A tyrosine on one helix of a Telluria group SCO family protein lay at the center of the modelled binding site, with an exposed strand edge to one side and several arginines nearby. The binder was an 84-residue miniprotein.

Target sequence: MGLHRIGCVLLAAMLSTTAAADGGTTAAARGAEIYLRGLALQDQDGRPVDLYRDLIAGRSVVIHTFFAGCGDSCPAMMATLRAVQERLGNRLGPEVRLVSITIDPVHDTPAALKAYARKLGAQPGWVFLTGSEQQVGEALRRLGLFVDDPGAHMDTMVAGNMRTGLWKKIHGTAAGARVVDLIMGVADDTGH

Starting binder: DDDDVIETRGGFEVPPAESEEEFEAMLRELMELARRAAAEDDDDDDDEPNIARFHVMHGGDQVVIEIDPRGRIITVERVAPALR

In silico complex, binder last:
């Protein structure tokens, strides 16, 4: 018997769908900002990073998980992101960020991530993140990328365009070329 | 038509709340986040409230929630089933 039922009675029944107009886009951008704000992590150079302020705000972003010791099970996902990097060219960085967050921050130190990024040929604008276990866990929970079993489903990506409000969550092992097209579609979105 | 892609419009989709208890906890979290953001942003004397809109999956439906800078829920609306 909970005492907290009262707040929820704000009447889905009202159906007063007056939130039309362009105020909706501004409110949505504010919601994303508020929800993703304040998630502190660390990049492959050891620099502190605020996920939203430094990487997401004003941009399109692709976020996924990995770990440096992944071996052969990660190459398809990383090949897909390398193809996105090639398609983006100069847009990578100022317009679009690729963000790889480790699920194993204990072993994936900034130096380990830097070596990994170099092997991949990752260019500026593709950022690799680690942090304390608490920092990483909180960020992954907020992003909906948290998994209890490190061996389970690491194929989920989140792609978003903060200018238009389009977000996609990509699950499973969809073919790499299709994933590239989906990601480019988010980056190229005009809101129509 | 792919089950592999979930697409939302107008903002980031907050991770789903499976139980009523989880949903209520999420609402409290959103209200607190909105209050904290307003305090950090140094609300000036502008003439418009800075409403925040969140998309939350609950009970298999997408629910749109709007919260004001004081952390008060203004709107709770189920989105039509045409959204995925």
């Amino acid at each position: 018997m909970g005492l907290h039922r009262i707040g929820c009675v704000l009447l889905a029944a009202m159906l007063s769908t007056t939130a039309a107009a362009d105020g909706g886009t501004t409110a949505a951008a504010r919601g994303a900002e508020i929800y993703l704000r304040g998630l502190a992590l660390q990049d492959q150079d050891g620099r502190p990073v605020d996920l939203y302020r430094d990487l997401i705000a004003g941009r399109s972003v692709v976020i996924h998980t990995f770990f440096a010791g992944c071996g052969d099970s990660c190459p398809a996902m990383m090949a897909t992101l390398r193809a996105v990097q090639e398609r983006l060219g100069n847009r990578l960085g100022p317009e679009v960020r690729l963000v790889s967050i480790t699920i194993d921050p204990v072993h994936d130190t900034p130096a380990a991530l830097k070596a990994y990024a170099r092997k991949l040929g990752a260019q500026p604008g593709w950022v690799f993140l680690t942090g304390s276990e608490q920092q990483v866990g909180e960020a992954l929970r907020r992003l909906g990328l948290f998994v209890d079993d490190p061996g389970a489903h690491m194929d989920t990506m989140v792609a978003g365009n903060m200018r238009t409000g389009l977000w996609k969550k990509i699950h499973g092992t969809a073919a790499g070329a299709r994933v590239v097209d989906l990601i480019m579609g988010v980056a190229d979105d005009t809101g129509h | 038509d792919d089950d592999d892609v979930i697409e939302t419009r107008g903002g980031f989709e907050v991770p789903p709340a499976e139980s009523e208890e989880e949903f209520e906890a999420m609402l409290r979290e959103l209200m607190e986040l909105a209050r904290r953001a307003a305090a950090e942003d140094d609300d000036d004397d502008d003439d418009e409230p800075n409403i925040a809109r969140f998309h939350v999956m609950h009970g298999g439906d997408q629910v749109v929630i709007e919260i004001d800078p004081r952390g008060r829920i203004i709107t709770v609306e189920r989105v039509a089933p045409a959204l995925r």

That tyrosine, the target's Y35, was surrounded by binder residues F12, V14, P15, L30, L33 and F54. The binder's first strand paired with the target's backbone around W167 and K169, while its acidic side chains met target arginines.

All structures here were predicted, and each statement about binding rests on a computed assessment of the interface rather than a measurement. Each design was compared with the parent, the best design up to that point.

## Design 1: T8Y

T8Y, in the binder's first strand, left predicted binding about the same. Threonine and tyrosine both made a backbone hydrogen bond to the target's W167. Such a bond needs no particular side chain, and the ring added no contact.

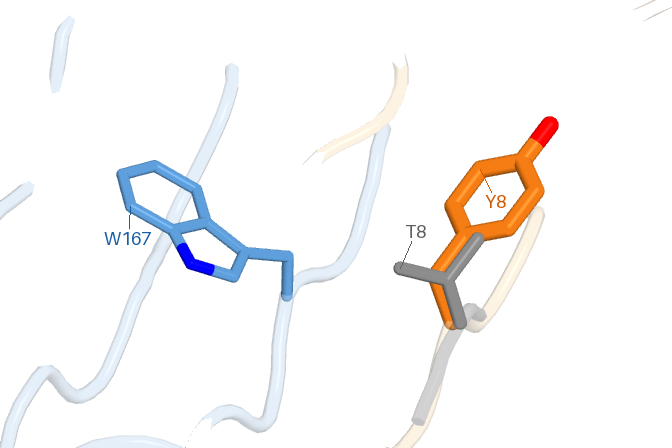
T8Y beside the target's W167, with the old side chain gray, the new one orange and target residues blue. Here and below, any dashes link polar atoms that lie close in one sampled model; some don't hold up in repeat predictions, and the text doesn't count them.

## Design 2: F12Q

With F12Q, in the loop after that strand, the binder was predicted to bind far more weakly. Phenylalanine had nestled against the target's Y35, L36, L143 and W167, whereas the glutamine variant could not be placed reliably. A polar amide is probably a poor substitute among such hydrophobic neighbors.

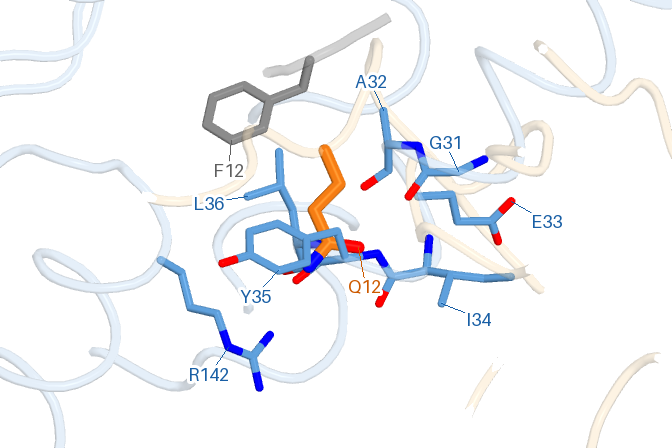
F12Q laid onto the parent's pose, near target residues G31 to L36 and R142.

## Design 3: I6L

Predicted binding hardly moved with I6L. Leucine preserved the first strand's backbone hydrogen bond to the target's K169, and losing the contact between binder N50 and target R30 had no evident cost.

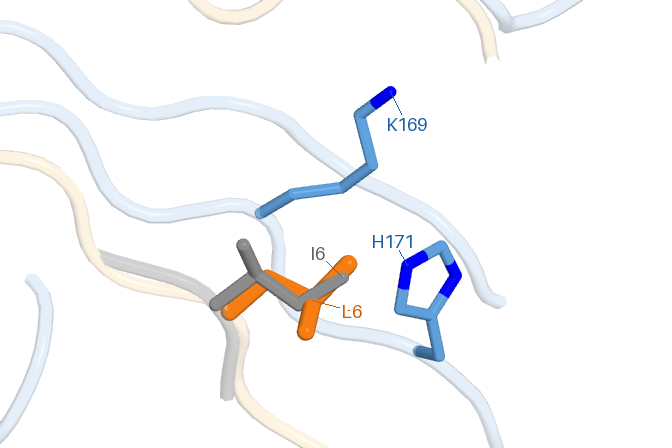
I6L beside the target's K169 and H171.

## Design 4: A52K

The A52K design, edited in the second strand, was predicted to bind much more weakly. Alanine had rested against the target's R30, and lysine touched both R30 and I34. However, binder D41 lost its salt bridge to R30, G11 its hydrogen bond to target G165, and F12 its contact with target L143. A long, positive side chain beside an arginine probably crowded and repelled it, shifting the interface.

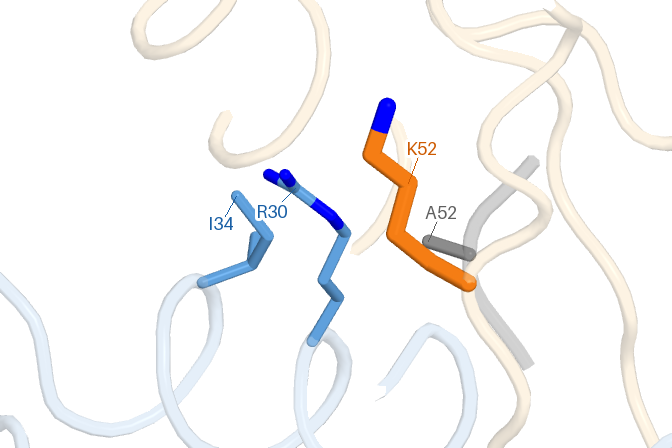
A52K beside the target's R30 and I34, with the old binder laid onto the new pose.

## Design 5: E13L

E13L was predicted to bind more tightly and became the parent. Glutamate at this loop position had made no lasting contact, but leucine lay against the target's K169. Lysine has a hydrocarbon stem beneath its charged tip, and covering that stem may explain the gain.

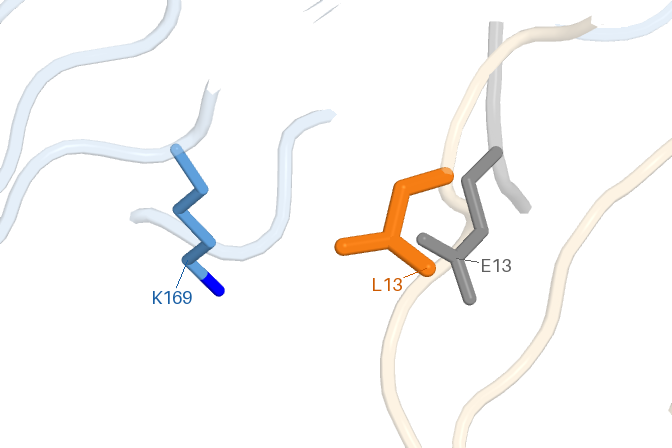
E13L beside the target's K169.

## Design 6: G11A

G11A made little difference to predicted binding. Glycine's backbone hydrogen bond to the target's G165 gave way to glancing contacts between alanine and target A28, G165 and W167. Elsewhere, gains and losses along the target helix may have cancelled out.

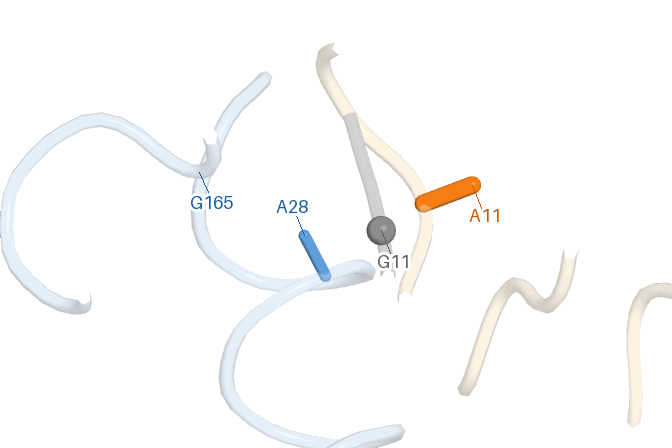
G11A near the target's A28 and G165.

## Design 7: I6T, T8V and F12M

Together, I6T, T8V and F12M gave a design predicted to bind more tightly, and all three were carried forward. T6 kept the backbone bond to the target's K169 and added a hydrogen bond to H171, which isoleucine's side chain cannot form. V8, well suited to a strand, kept the backbone bond to W167.

M12 retained phenylalanine's contacts with target A32, Y35, L36 and W167, exchanging L143 for G31. The binder's L13 also moved from K169 to W167. Because the edits arrived together, none could be credited alone.

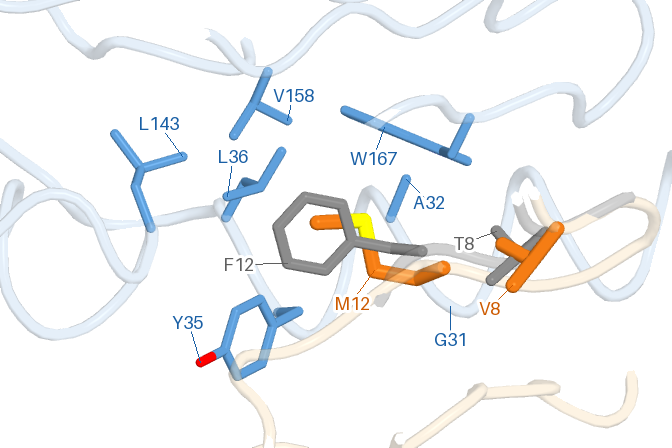
F12M and T8V near target residues including G31, Y35, L36, L143 and W167.

## Design 8: P49A

The loop edit P49A was predicted to bind about as tightly as the parent. Neither residue engaged the target, and the loop apparently did not need proline's rigidity.

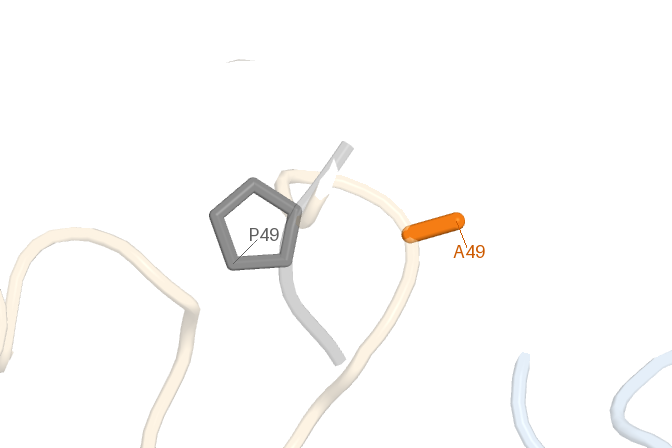
P49A, with the old binder laid onto the new pose and no target residue close enough to draw.

## Design 9: G11A, M12F and M31E

Combining G11A, M12F and M31E brought no clear change in predicted binding. Position 11 only grazed the target either way, and the binder's helical position 31 made no lasting contact. Phenylalanine touched the same residues as methionine, although L13 lost its contact with target W167. Either hydrophobic residue therefore seemed workable at position 12.

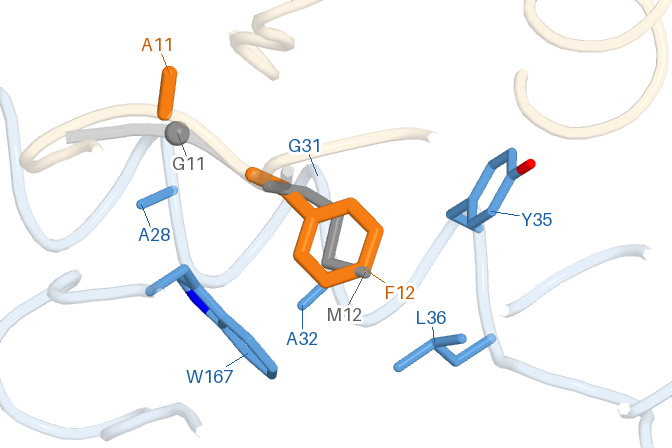
M12F and G11A near the target's A28, G31, A32, Y35, L36 and W167.

## Design 10: D41E

Predicted binding held steady with D41E, in the loop after the first helix. Both acids formed salt bridges with the target's R30 and R37. The longer glutamate also approached the target's like-charged E33, without apparent penalty.

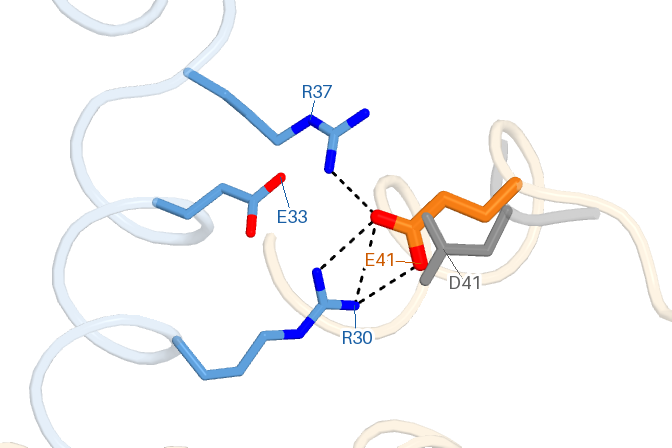
D41E among the target's R30, E33 and R37.

## Design 11: I67L

I67L had no appreciable effect on predicted binding. This conservative swap lay in the third strand, where neither side chain reached the target.

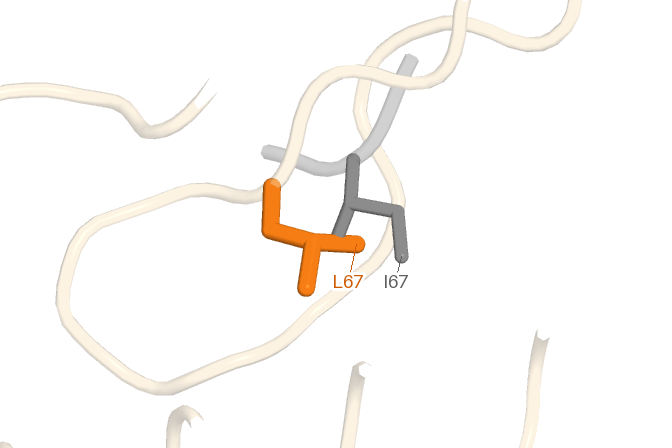
I67L, with no target residue close enough to draw.

## Design 12: M57P

The M57P design roughly matched the parent in predicted binding. Neither residue at this second-strand position engaged the target. Proline can disrupt a strand, however, so this outcome said little about folding stability.

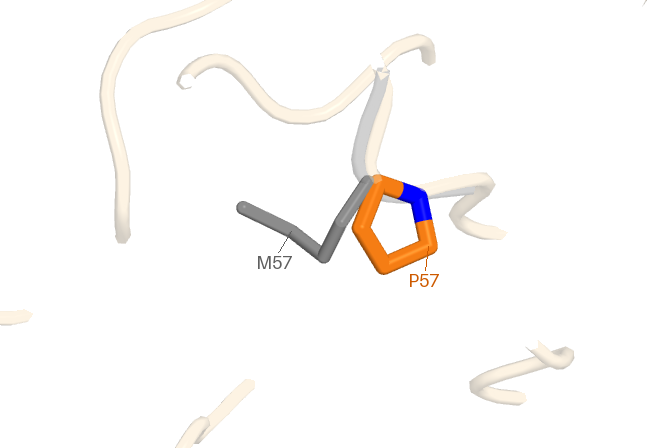
M57P, with no target residue near enough to show.

## Design 13: E7K, M26A and D41G

Far weaker binding was predicted for E7K, M26A and D41G together. In the parent, first-strand E7 lay against the target's L166 and K168, helical M26 brushed Y35, and D41 bridged R30 and R37. The variant had no dependable placement, so its contacts were unknown. Putting lysine beside K168, removing the acid between the arginines or shrinking a helix side chain could each have contributed.

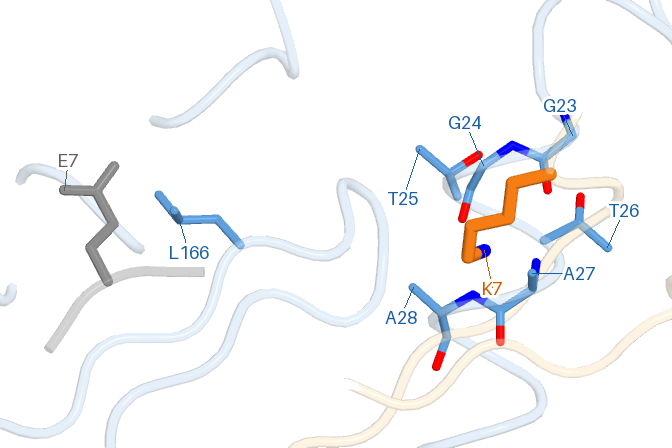
E7K laid onto the parent's pose, near target residues G23 to A28 and L166.

## Design 14: A80P

A80P, in a loop near the binder's C-terminus, left predicted binding essentially unchanged. Neither residue held a contact with the target. Binder R9 lost touch with target G191, apparently at little cost.

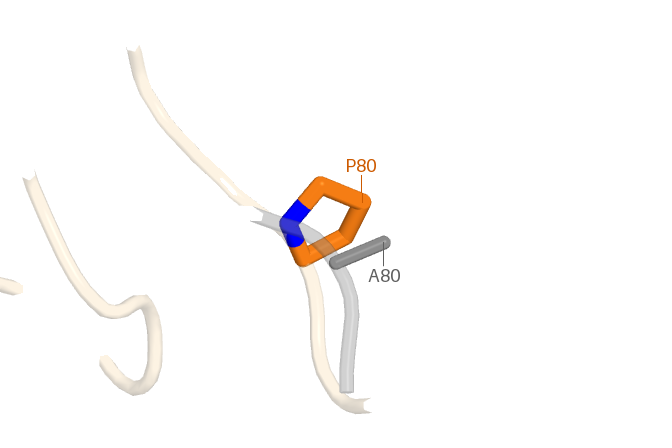
A80P, with no target residue within drawing range.

## Design 15: A17K

With A17K, the binder was predicted to bind much as before. Like alanine, lysine at this loop position made no steady contact, so its charge probably stayed clear of the target's arginines.

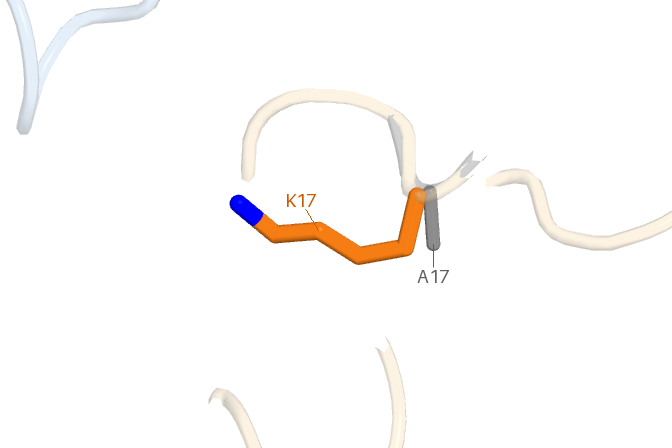
A17K, with no target residue close enough to appear.

## Design 16: G59E

G59E was likewise neutral for predicted binding. Neither residue in this loop engaged the target, so the added acid found no partner despite the site's many positive charges.

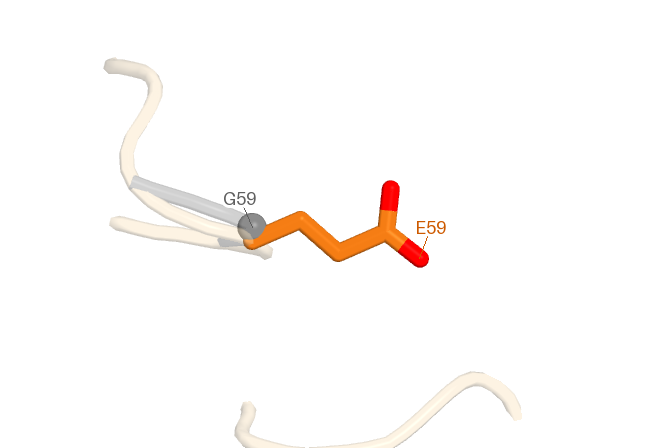
G59E, with the old binder laid onto the new pose and no target residue near enough to draw.

## Design 17: P15E, E40R and F54Y

The design carrying P15E, E40R and F54Y was predicted to bind more weakly. Loop residue P15 had fitted against the target's Y35, R142 and G144, whereas glutamate touched only R141. On the first helix, E40's salt bridge to target R37 became a close approach between two arginines. In the second strand, Y54 kept the contact with target G31 but traded I34 for Y35. Lost packing and charge repulsion were both plausible causes, though neither was isolated.

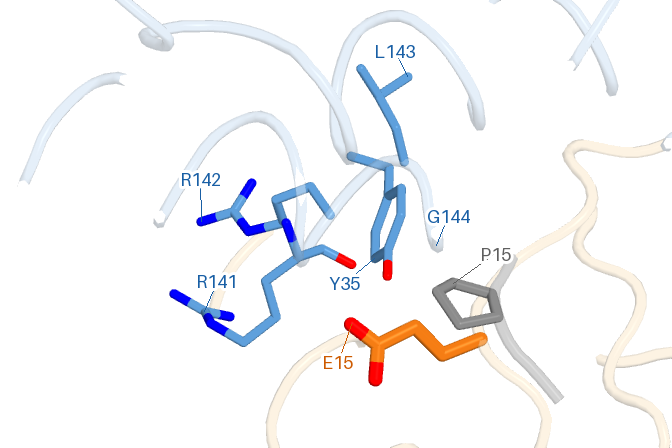
P15E near the target's Y35 and R141 to G144.

## Design 18: M12Y

Weaker binding was predicted for M12Y. Tyrosine still touched the target's A32, Y35, L36 and W167, but not G31. Binder L13 and A34 lost their contacts with target W167 and I34, while binder A37 gained contacts with I34 and R37. Since phenylalanine had been tolerated here, the likely difficulty was the hydroxyl, which adds length and polarity in a hydrophobic spot.

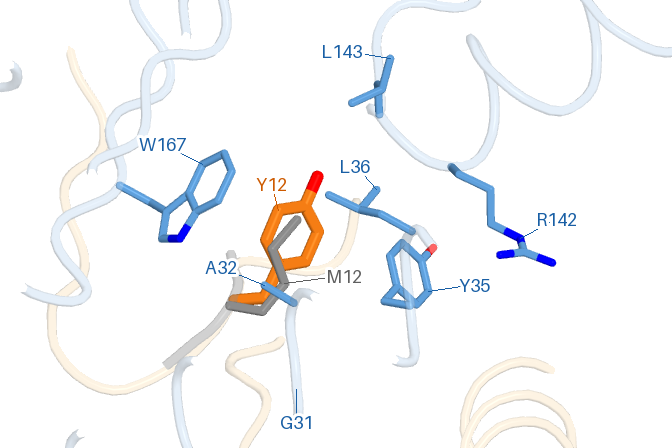
M12Y among target residues including G31, A32, Y35, L36 and W167.

## What the target wants

Design 7 was the best overall. It carried I6T, T8V, F12M and E13L, and was predicted to bind more tightly than the start, with a confidently modelled interface.

Final binder: DDDDVTEVRGGMLVPPAESEEEFEAMLRELMELARRAAAEDDDDDDDEPNIARFHVMHGGDQVVIEIDPRGRIITVERVAPALR

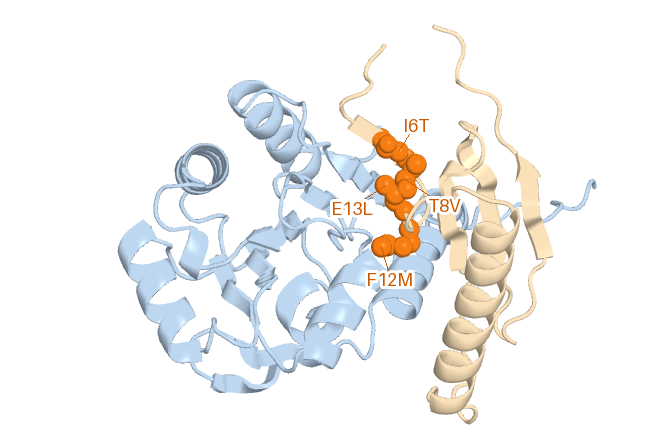
The final complex, with the target pale blue, the binder pale orange and side chains that differ from the start as orange spheres.

The predictions favored a hydrophobic side chain, methionine or phenylalanine, at binder position 12, against the target's Y35, L36 and W167. They also favored leucine over glutamate at 13. Binder V14, P15, L30 and L33 completed the nonpolar surround of Y35, with F54 against target G31 and I34, although none of these was tested alone.

Along the first strand, binder positions 4 to 10 paired with the target's backbone. Positions 6 and 8 accepted varied side chains, and threonine at 6 offered an extra hydrogen bond to target H171.

At the rim, the best design matched acids to target arginines: D2 and D4 to R178, E29 to R141 and R142, E40 to R37, and D41 to R30 and R37. Glutamate served equally well at 41, and position 52 did better with small alanine than with lysine.

The predictions argued against polar groups at position 12 and a long, positive side chain at 52. Less certainly, because the edits came in groups, they disfavored positive charge at 7 or 40 and the loss of P15 or the acid at 41. Single edits that remained out of contact with the target offered no predicted gain.